Biochemist: This site on the ribonuclease VapC combines nonpolar helical surface with an acid, a base and a polar loop. How does an antibody cover the greasy part while satisfying its polar neighbors?

The target is MILADTSIWIDHFRVTNLAVVRAIRERTLVIHPYVIGELALGSLKSRDQTIARLSRFHHLPKVPHDDILKMIETLSLYGRGLGYVDVHLLASCIATANCKLLTRDRRLRETAEQLGIAV

The starting Fv is VH: QVQLVQSGAEVKKPGASVKVSCRASGYNIIFYGMSWVRQAPGQGLEWMGWILNLIRFTDYSQKLQGRVTMTTDTSTNTVYMELRTLQSDDTAVYYCARQNLGITSPDGDTGLDVWGQGTTVTVSS VL: DVVMTQSPLSLPVTLGQPASISCRSSQSLVLSDGNTYLNWFQQGPGQSPRRLIYKVSNRASGVPDRFSGSGSGTDFTLKISRVEAEDVGVYYCMQSFQYPFTFGGGTKVEIK

Predicted structure:
Amino acid sequence: MILADTSIWIDHFRVTNLAVVRAIRERTLVIHPYVIGELALGSLKSRDQTIARLSRFHHLPKVPHDDILKMIETLSLYGRGLGYVDVHLLASCIATANCKLLTRDRRLRETAEQLGIAV
Amino acid sequence: QVQLVQSGAEVKKPGASVKVSCRASGYNIIFYGMSWVRQAPGQGLEWMGWILNLIRFTDYSQKLQGRVTMTTDTSTNTVYMELRTLQSDDTAVYYCARQNLGITSPDGDTGLDVWGQGTTVTVSS
Amino acid sequence: DVVMTQSPLSLPVTLGQPASISCRSSQSLVLSDGNTYLNWFQQGPGQSPRRLIYKVSNRASGVPDRFSGSGSGTDFTLKISRVEAEDVGVYYCMQSFQYPFTFGGGTKVEIK
Repeated sequence: MILADTSIWIDHFRVTNLAVVRAIRERTLVIHPYVIGELALGSLKSRDQTIARLSRFHHLPKVPHDDILKMIETLSLYGRGLGYVDVHLLASCIATANCKLLTRDRRLRETAEQLGIAV
Repeated sequence: QVQLVQSGAEVKKPGASVKVSCRASGYNIIFYGMSWVRQAPGQGLEWMGWILNLIRFTDYSQKLQGRVTMTTDTSTNTVYMELRTLQSDDTAVYYCARQNLGITSPDGDTGLDVWGQGTTVTVSS
Repeated sequence: DVVMTQSPLSLPVTLGQPASISCRSSQSLVLSDGNTYLNWFQQGPGQSPRRLIYKVSNRASGVPDRFSGSGSGTDFTLKISRVEAEDVGVYYCMQSFQYPFTFGGGTKVEIK
């Protein structure tokens, strides 16, 4: 399964992302609820339709906040330029069988590589 | 060196609960998952679910959803599996098995590499 | 759920001779990373399972080199090049491609 972060979705909306298209065609694309939330804060074209389409993908489970804080400390994820939502994506990917994270953010990709969950 | 030691055999009546412990030595459970697998007498292996100890995430087989709870105690390096509302067809040997994660397996191993000795649970009237 | 089908159900073997066990999955176990998530286990009489092979062909630590795995996609084989007395027991394949993890029905290996 492939989880695309917010940066990938933003790029895909501007110029079709081939990795996203391939994942959709192969039925391997999943979404995180917080990625939907971040995209919903933006100026979306055909807003209701876009959110409805995103919501139809399989959603990864959310990880409780206190467990995210524990993960940050245990894995020393602080001080790497990661956002809070980025850590949620990492956690939900780890919790999902054979899920890989697709991102354009170099620091998130490097962390995902260290965790064995990068595309 | 790496070892999983489970609690002893249990005899239970229908409707009771059982809680099986799995204590790890030789590694820290927080960096691994733990699957539970059971085997009824003369039968094959049935995956029950798992716990991701790092974030205490659990996912259970649909058959057992609502009757099983898996927990972790990182201070004792131990995972627990509790099965409630026992019936006679829950009679089995229950195994804990260490589950590799991406962080612990650079070559992408996601299998069950270390198994406990098993705990026999007998449910009879 | 991914259905795992093993054959044969029972395999009488002669000491020192080769043995071969087959496993088939109801769907491909190949992930987009190029890895195939197929495992083999041995369970001796009265014992817990022991992992033999992961990712089709990688031997687990301490497993003798007479055990080898092969296959691709949906069809997999475990081979024992020269069967020894300690190889008796039930062999299981398992997919770790997706949850729930699922096992084959088992193949009982006996010395004839």

Structural biologist: All structures and binding outcomes here are computational predictions from a model that assesses the interface, not measurements. Numbering runs sequentially along each chain, and the parent is the best design so far.

Biochemist: What does heavy-chain Phe57Met do?

Structural biologist: It is expected to make a much weaker binder. In CDR-H2, Phe57 rests on the target's Pro61 and Ala95, whereas the variant has no reliable pose. A flat ring may suit these small residues better than a flexible chain.

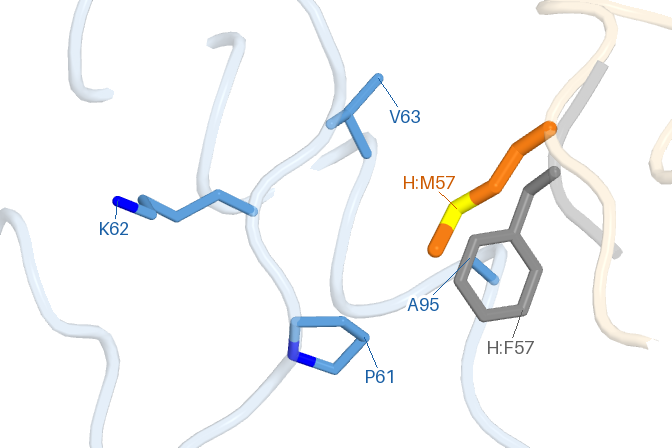
Heavy-chain Phe57Met near target Pro61 and Ala95, with the old side chain gray, the new one orange and the target blue. The close-ups each come from a single predicted structure, whose polar contacts are dashed; the text goes by what most predictions agree on, which may be fewer bonds.

Biochemist: And heavy-chain Ile30Phe with Gly102Met?

Structural biologist: Weaker binding is predicted. Ile30 in CDR-H1 lies against target Thr74, and Gly102 in CDR-H3 grazes Leu115 and Gly116. Either larger side chain might crowd the site, but the variant's placement is uncertain.

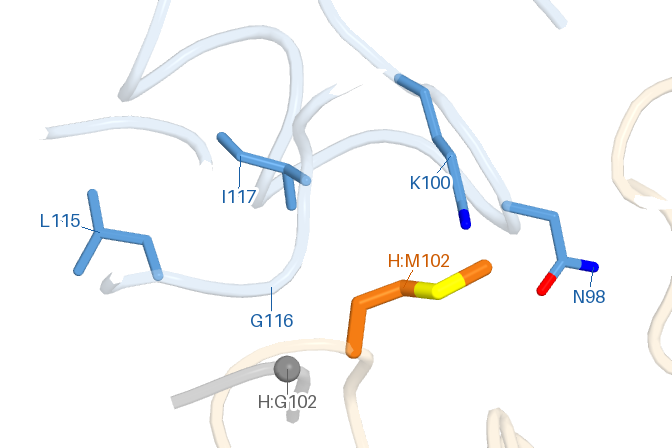
Heavy-chain Gly102Met near target Leu115 and Gly116.

Biochemist: What about light-chain Tyr37Met?

Structural biologist: This variant is predicted to be a much stronger binder, and it becomes the parent. The CDR-L1 tyrosine presses against target Asn98; methionine only brushes it, while heavy-chain Thr110 gains a hydrogen bond to it. Removing the ring may give that amide room to find a partner.

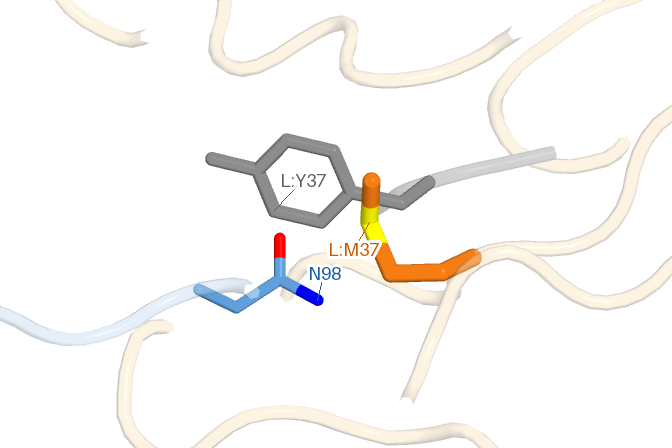
Light-chain Tyr37Met beside target Asn98.

Biochemist: Heavy-chain Asp107Ser?

Structural biologist: Predicted binding is essentially unchanged, so the parent stays. Neither side chain at this CDR-H3 position keeps contact with the target.

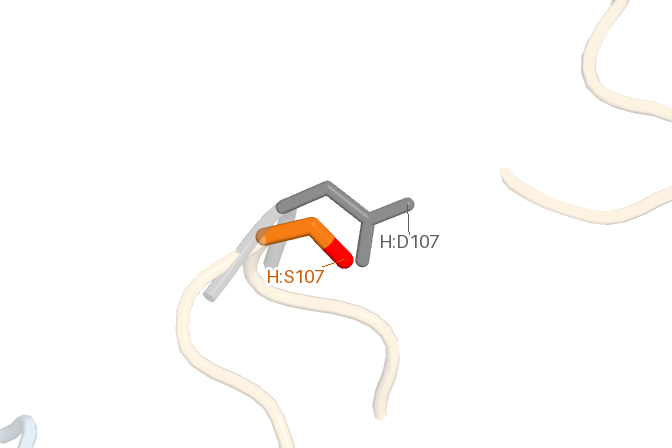
Heavy-chain Asp107Ser, with no target residue close enough to draw.

Biochemist: Suppose it comes with heavy-chain Asn53Asp and Thr110Asn.

Structural biologist: A stronger binder is expected, and all three carry forward. Position 53 in CDR-H2 goes from no steady contact to a salt bridge with target Lys70, while position 110 trades its hydrogen bond for glancing contact with Ala97 and Asn98. Heavy-chain Phe31 settles against target Thr74 and Leu75 and Ile55 reaches Ala91, though Leu52 leaves Ile94. The charge pair is a plausible cause, but it is not isolated.

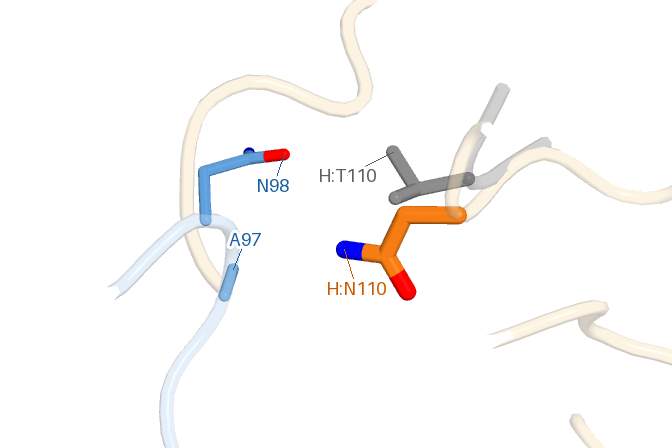
Heavy-chain Thr110Asn near target Ala97 and Asn98.

Biochemist: How about heavy-chain Phe31Tyr and Trp50Ile with light-chain Leu31Tyr?

Structural biologist: That is predicted to be a far weaker binder. In the parent, these residues cover target Thr74 and Leu75, Ala95, and Asn98, respectively. Added hydroxyls, added bulk or the missing indole could each disturb the fit, and no dependable pose emerges to distinguish them.

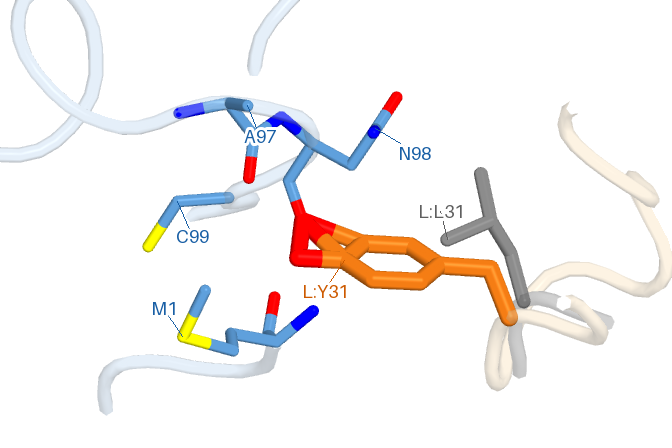
Light-chain Leu31Tyr near target Ala97 and Asn98.

Biochemist: Heavy-chain Gly108Asn with light-chain Ser96Tyr?

Structural biologist: Binding is expected to be stronger, making this the parent. Position 108 in CDR-H3 stays off the target, and position 96 in CDR-L3 keeps its backbone hydrogen bond to target Asn98. The contacts do not explain the gain.

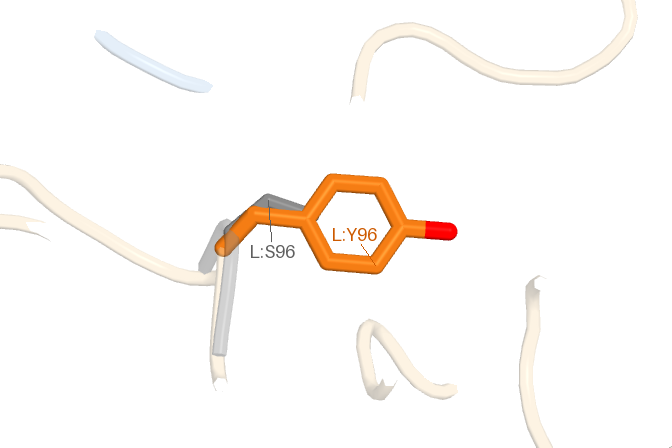
Light-chain Ser96Tyr, with no target residue close enough to draw.

Biochemist: What follows from heavy-chain Asn100Ala?

Structural biologist: A weaker binder is predicted. Neither residue holds the target, but nearby Ile103 shifts from target Ile94 to Leu115, where it also makes a backbone hydrogen bond. Asn100 may help shape CDR-H3.

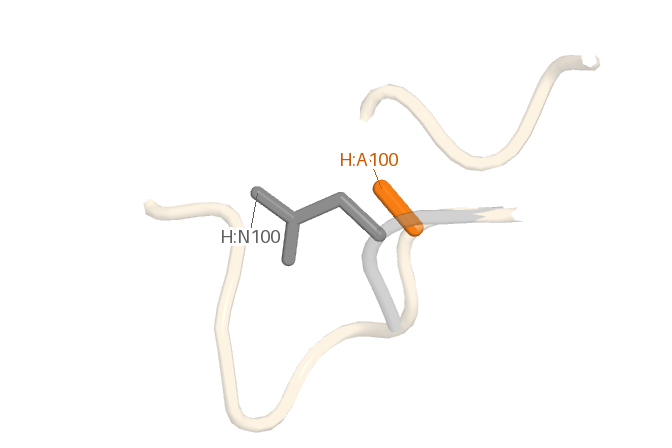
Heavy-chain Asn100Ala, with no target residue close enough to draw.

Biochemist: And light-chain Tyr96Ser with Phe97Tyr?

Structural biologist: That pair is also expected to bind more weakly. Both CDR-L3 backbone bonds to target Asn98 survive, and heavy-chain Ile55 even gains Ile94, so the contacts leave the loss unexplained.

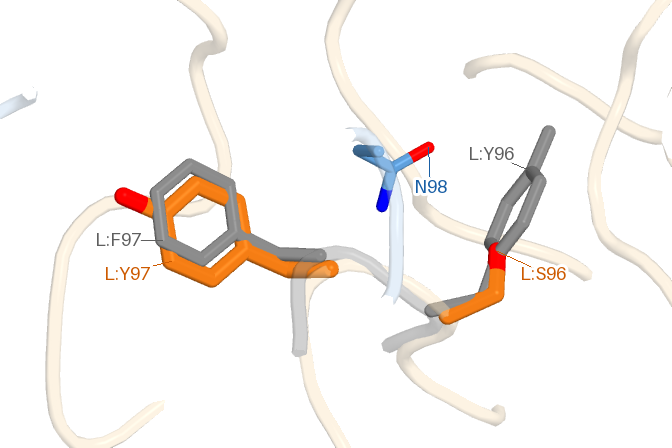
Light-chain Tyr96Ser and Phe97Tyr near target Asn98.

Biochemist: Heavy-chain Arg56Met with light-chain Gln98Asn?

Structural biologist: Much weaker binding is expected. Arg56 in CDR-H2 forms a salt bridge with target Asp67, despite lying near the positive Lys70. Methionine still touches Asp67 but cannot pair with its charge. Light-chain position 98 skims target Ala97 either way, adding Met1 as asparagine. The lost bridge is the likelier cause, though the substitutions come together.

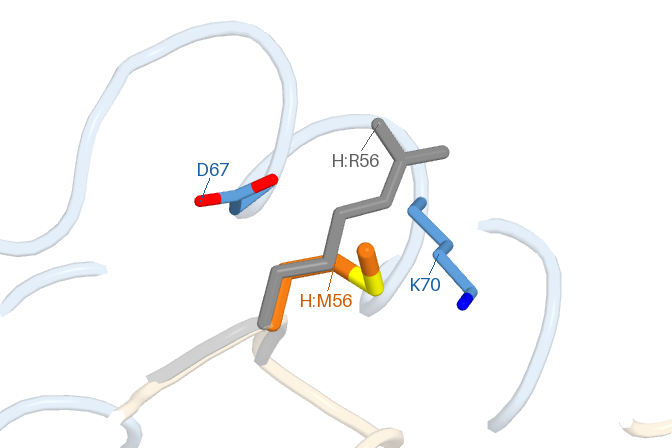
Heavy-chain Arg56Met beside target Asp67 and Lys70.

Biochemist: What about heavy-chain Leu101Lys with light-chain Val56Ala and Phe97Tyr?

Structural biologist: It comes out as a weaker binder in the model. Leu101 in CDR-H3 lightly touches target Ile94 and Leu115, whereas lysine grazes Ile117, bringing charge to a nonpolar area. Light-chain position 56 in CDR-L2 stays off the target, and 97 keeps its backbone bond.

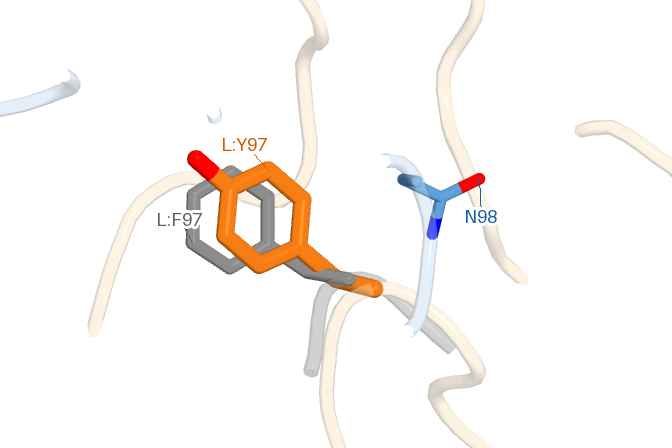
Light-chain Phe97Tyr near target Asn98.

Biochemist: Heavy-chain Leu54Ile with light-chain Leu31Trp?

Structural biologist: The prediction is a far weaker binder. The two leucines sit against target Thr74 and Leu75, and Asn98, respectively, and the variant cannot be placed with confidence. Altered branching in CDR-H2 or a bulky ring in CDR-L1 might be responsible.

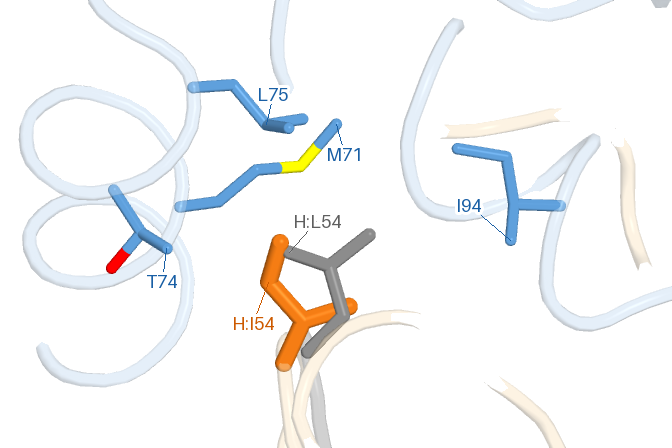
Heavy-chain Leu54Ile near target Met71, Thr74 and Leu75.

Biochemist: Now take heavy-chain Leu101Lys with light-chain Tyr96Ser.

Structural biologist: The variant is expected to be a much weaker binder. Lysine now lies against target Ile94 and hydrogen-bonds to the backbone of Ile94 and Thr96. Heavy-chain Asn110 gains a bond to the Ala97 backbone, and light-chain Ser96 keeps its bond to Asn98. The extra bonds may not repay the cost of stripping water from a charge.

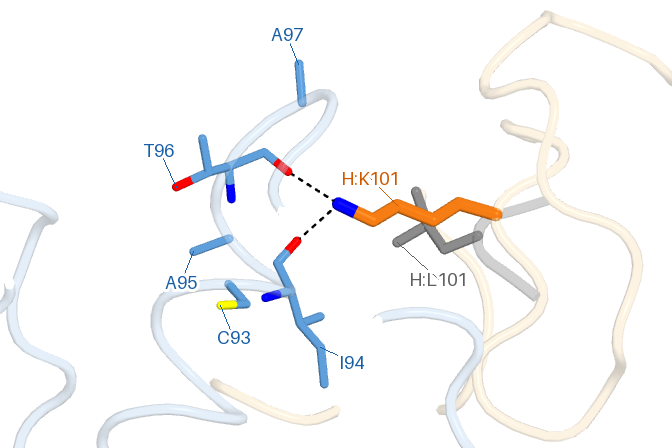
Heavy-chain Leu101Lys near target Ile94 and Thr96.

Biochemist: And heavy-chain Leu101Lys with light-chain Phe97Tyr?

Structural biologist: This is predicted to be weaker than the parent. Lysine makes those same contacts, light-chain Tyr97 retains the backbone bond, and heavy-chain Ile55 picks up target Ile94. Again, more contact need not mean a better fit.

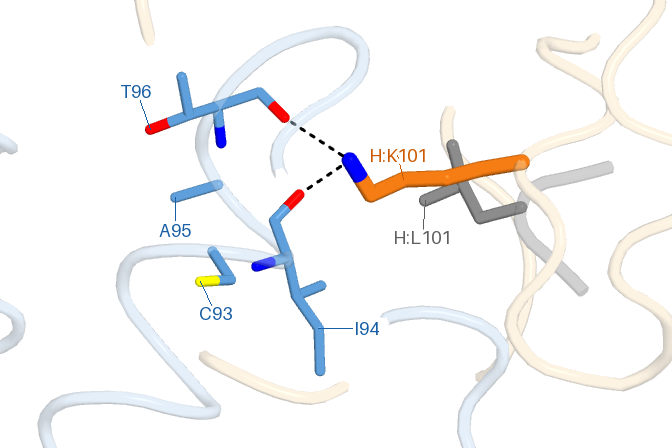
Heavy-chain Leu101Lys near target Cys93, Ile94 and Thr96.

Biochemist: What does light-chain Phe97Tyr do alone?

Structural biologist: Expected binding is about the same, and the parent stays. The backbone bond to target Asn98 persists, although heavy-chain Ile103 loses Ile94. This suggests that heavy-chain Leu101Lys and light-chain Tyr96Ser account for the losses when each is paired with it.

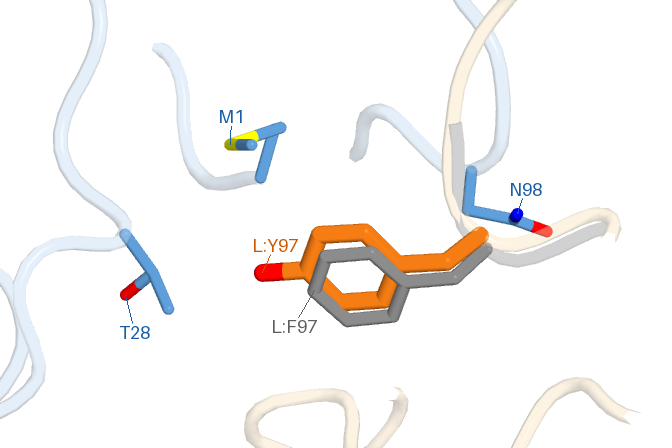
Light-chain Phe97Tyr near target Met1, Thr28 and Asn98.

Biochemist: And heavy-chain Leu101Lys with both light-chain Tyr96Ser and Phe97Tyr?

Structural biologist: Together they give a much weaker predicted binder. Lysine again bonds to the target backbone at Ile94 and Thr96, and both CDR-L3 bonds remain. The loss is larger than with Tyr96 retained, so that ring may support the loop's shape.

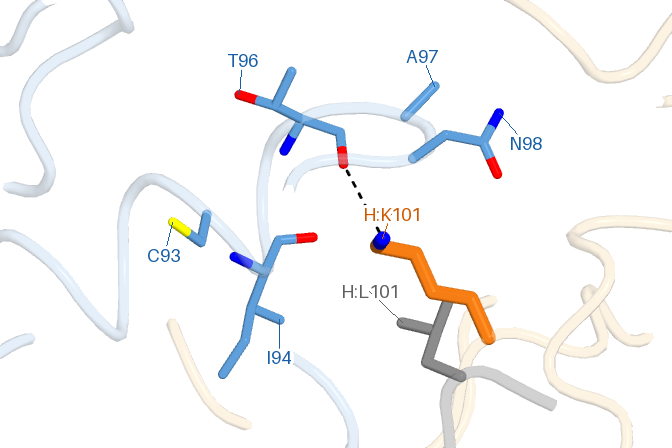
Heavy-chain Leu101Lys near target Ile94, Thr96 and Asn98.

Biochemist: Heavy-chain Ile55Gly with Arg56Val?

Structural biologist: Binding is expected to be far weaker. Ile55 in CDR-H2 nestles among target Val63, Met71, Ala91 and Ala95; glycine merely skirts Asp67, Lys70 and Met71. Valine touches Lys70 but forfeits the Asp67 bridge. Heavy-chain Phe57 slides from target Pro61 toward Ala91 and Ile94, and Phe31 loses Thr74 and Leu75. Both packing and charge pairing probably suffer.

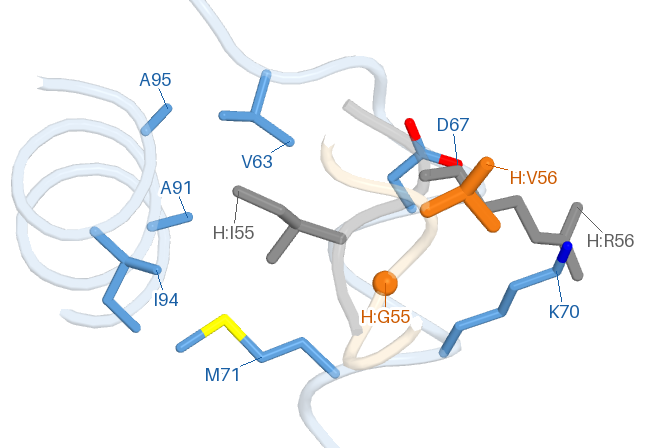
Heavy-chain Ile55Gly and Arg56Val near target Val63, Asp67, Lys70 and Met71.

Biochemist: Which design is best overall?

Structural biologist: The one carrying heavy-chain Asn53Asp, Asp107Ser, Gly108Asn and Thr110Asn with light-chain Tyr37Met and Ser96Tyr. It is expected to be a much stronger binder than the start, and its interface is confidently modelled.

Its sequence is VH: QVQLVQSGAEVKKPGASVKVSCRASGYNIIFYGMSWVRQAPGQGLEWMGWILDLIRFTDYSQKLQGRVTMTTDTSTNTVYMELRTLQSDDTAVYYCARQNLGITSPSNDNGLDVWGQGTTVTVSS VL: DVVMTQSPLSLPVTLGQPASISCRSSQSLVLSDGNTMLNWFQQGPGQSPRRLIYKVSNRASGVPDRFSGSGSGTDFTLKISRVEAEDVGVYYCMQYFQYPFTFGGGTKVEIK

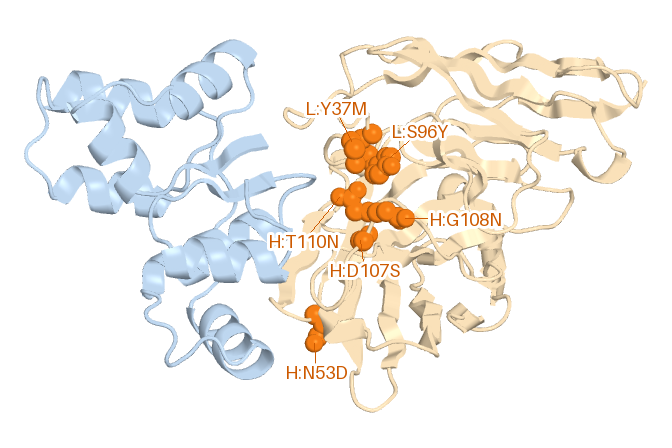
The final complex, target pale blue and binder pale orange, with substituted side chains as orange spheres.

Biochemist: So what does this target want?

Structural biologist: The predictions favor a hydrophobic heavy-chain surface: Phe31 and Leu54 on target Thr74 and Leu75, Ile55 among Val63, Met71 and Ala91, Trp50 and Phe57 around Ala95, and Ile103 on Ile94. Beside it they favor complementary charges, heavy-chain Asp53 for target Lys70 and Arg56 for Asp67.

Target Asn98 is best served in these models by hydrogen bonds from heavy-chain Asn110 and the backbone of light-chain Tyr96 and Phe97, with nonaromatic light-chain Leu31 and Met37 alongside. The predictions argue against methionine at heavy-chain 57, alanine at 100, lysine at 101 and serine at light-chain 96. More tentatively, since those substitutions come in combinations, they discourage stripping heavy-chain 55 and 56 of bulk and charge or enlarging light-chain 31.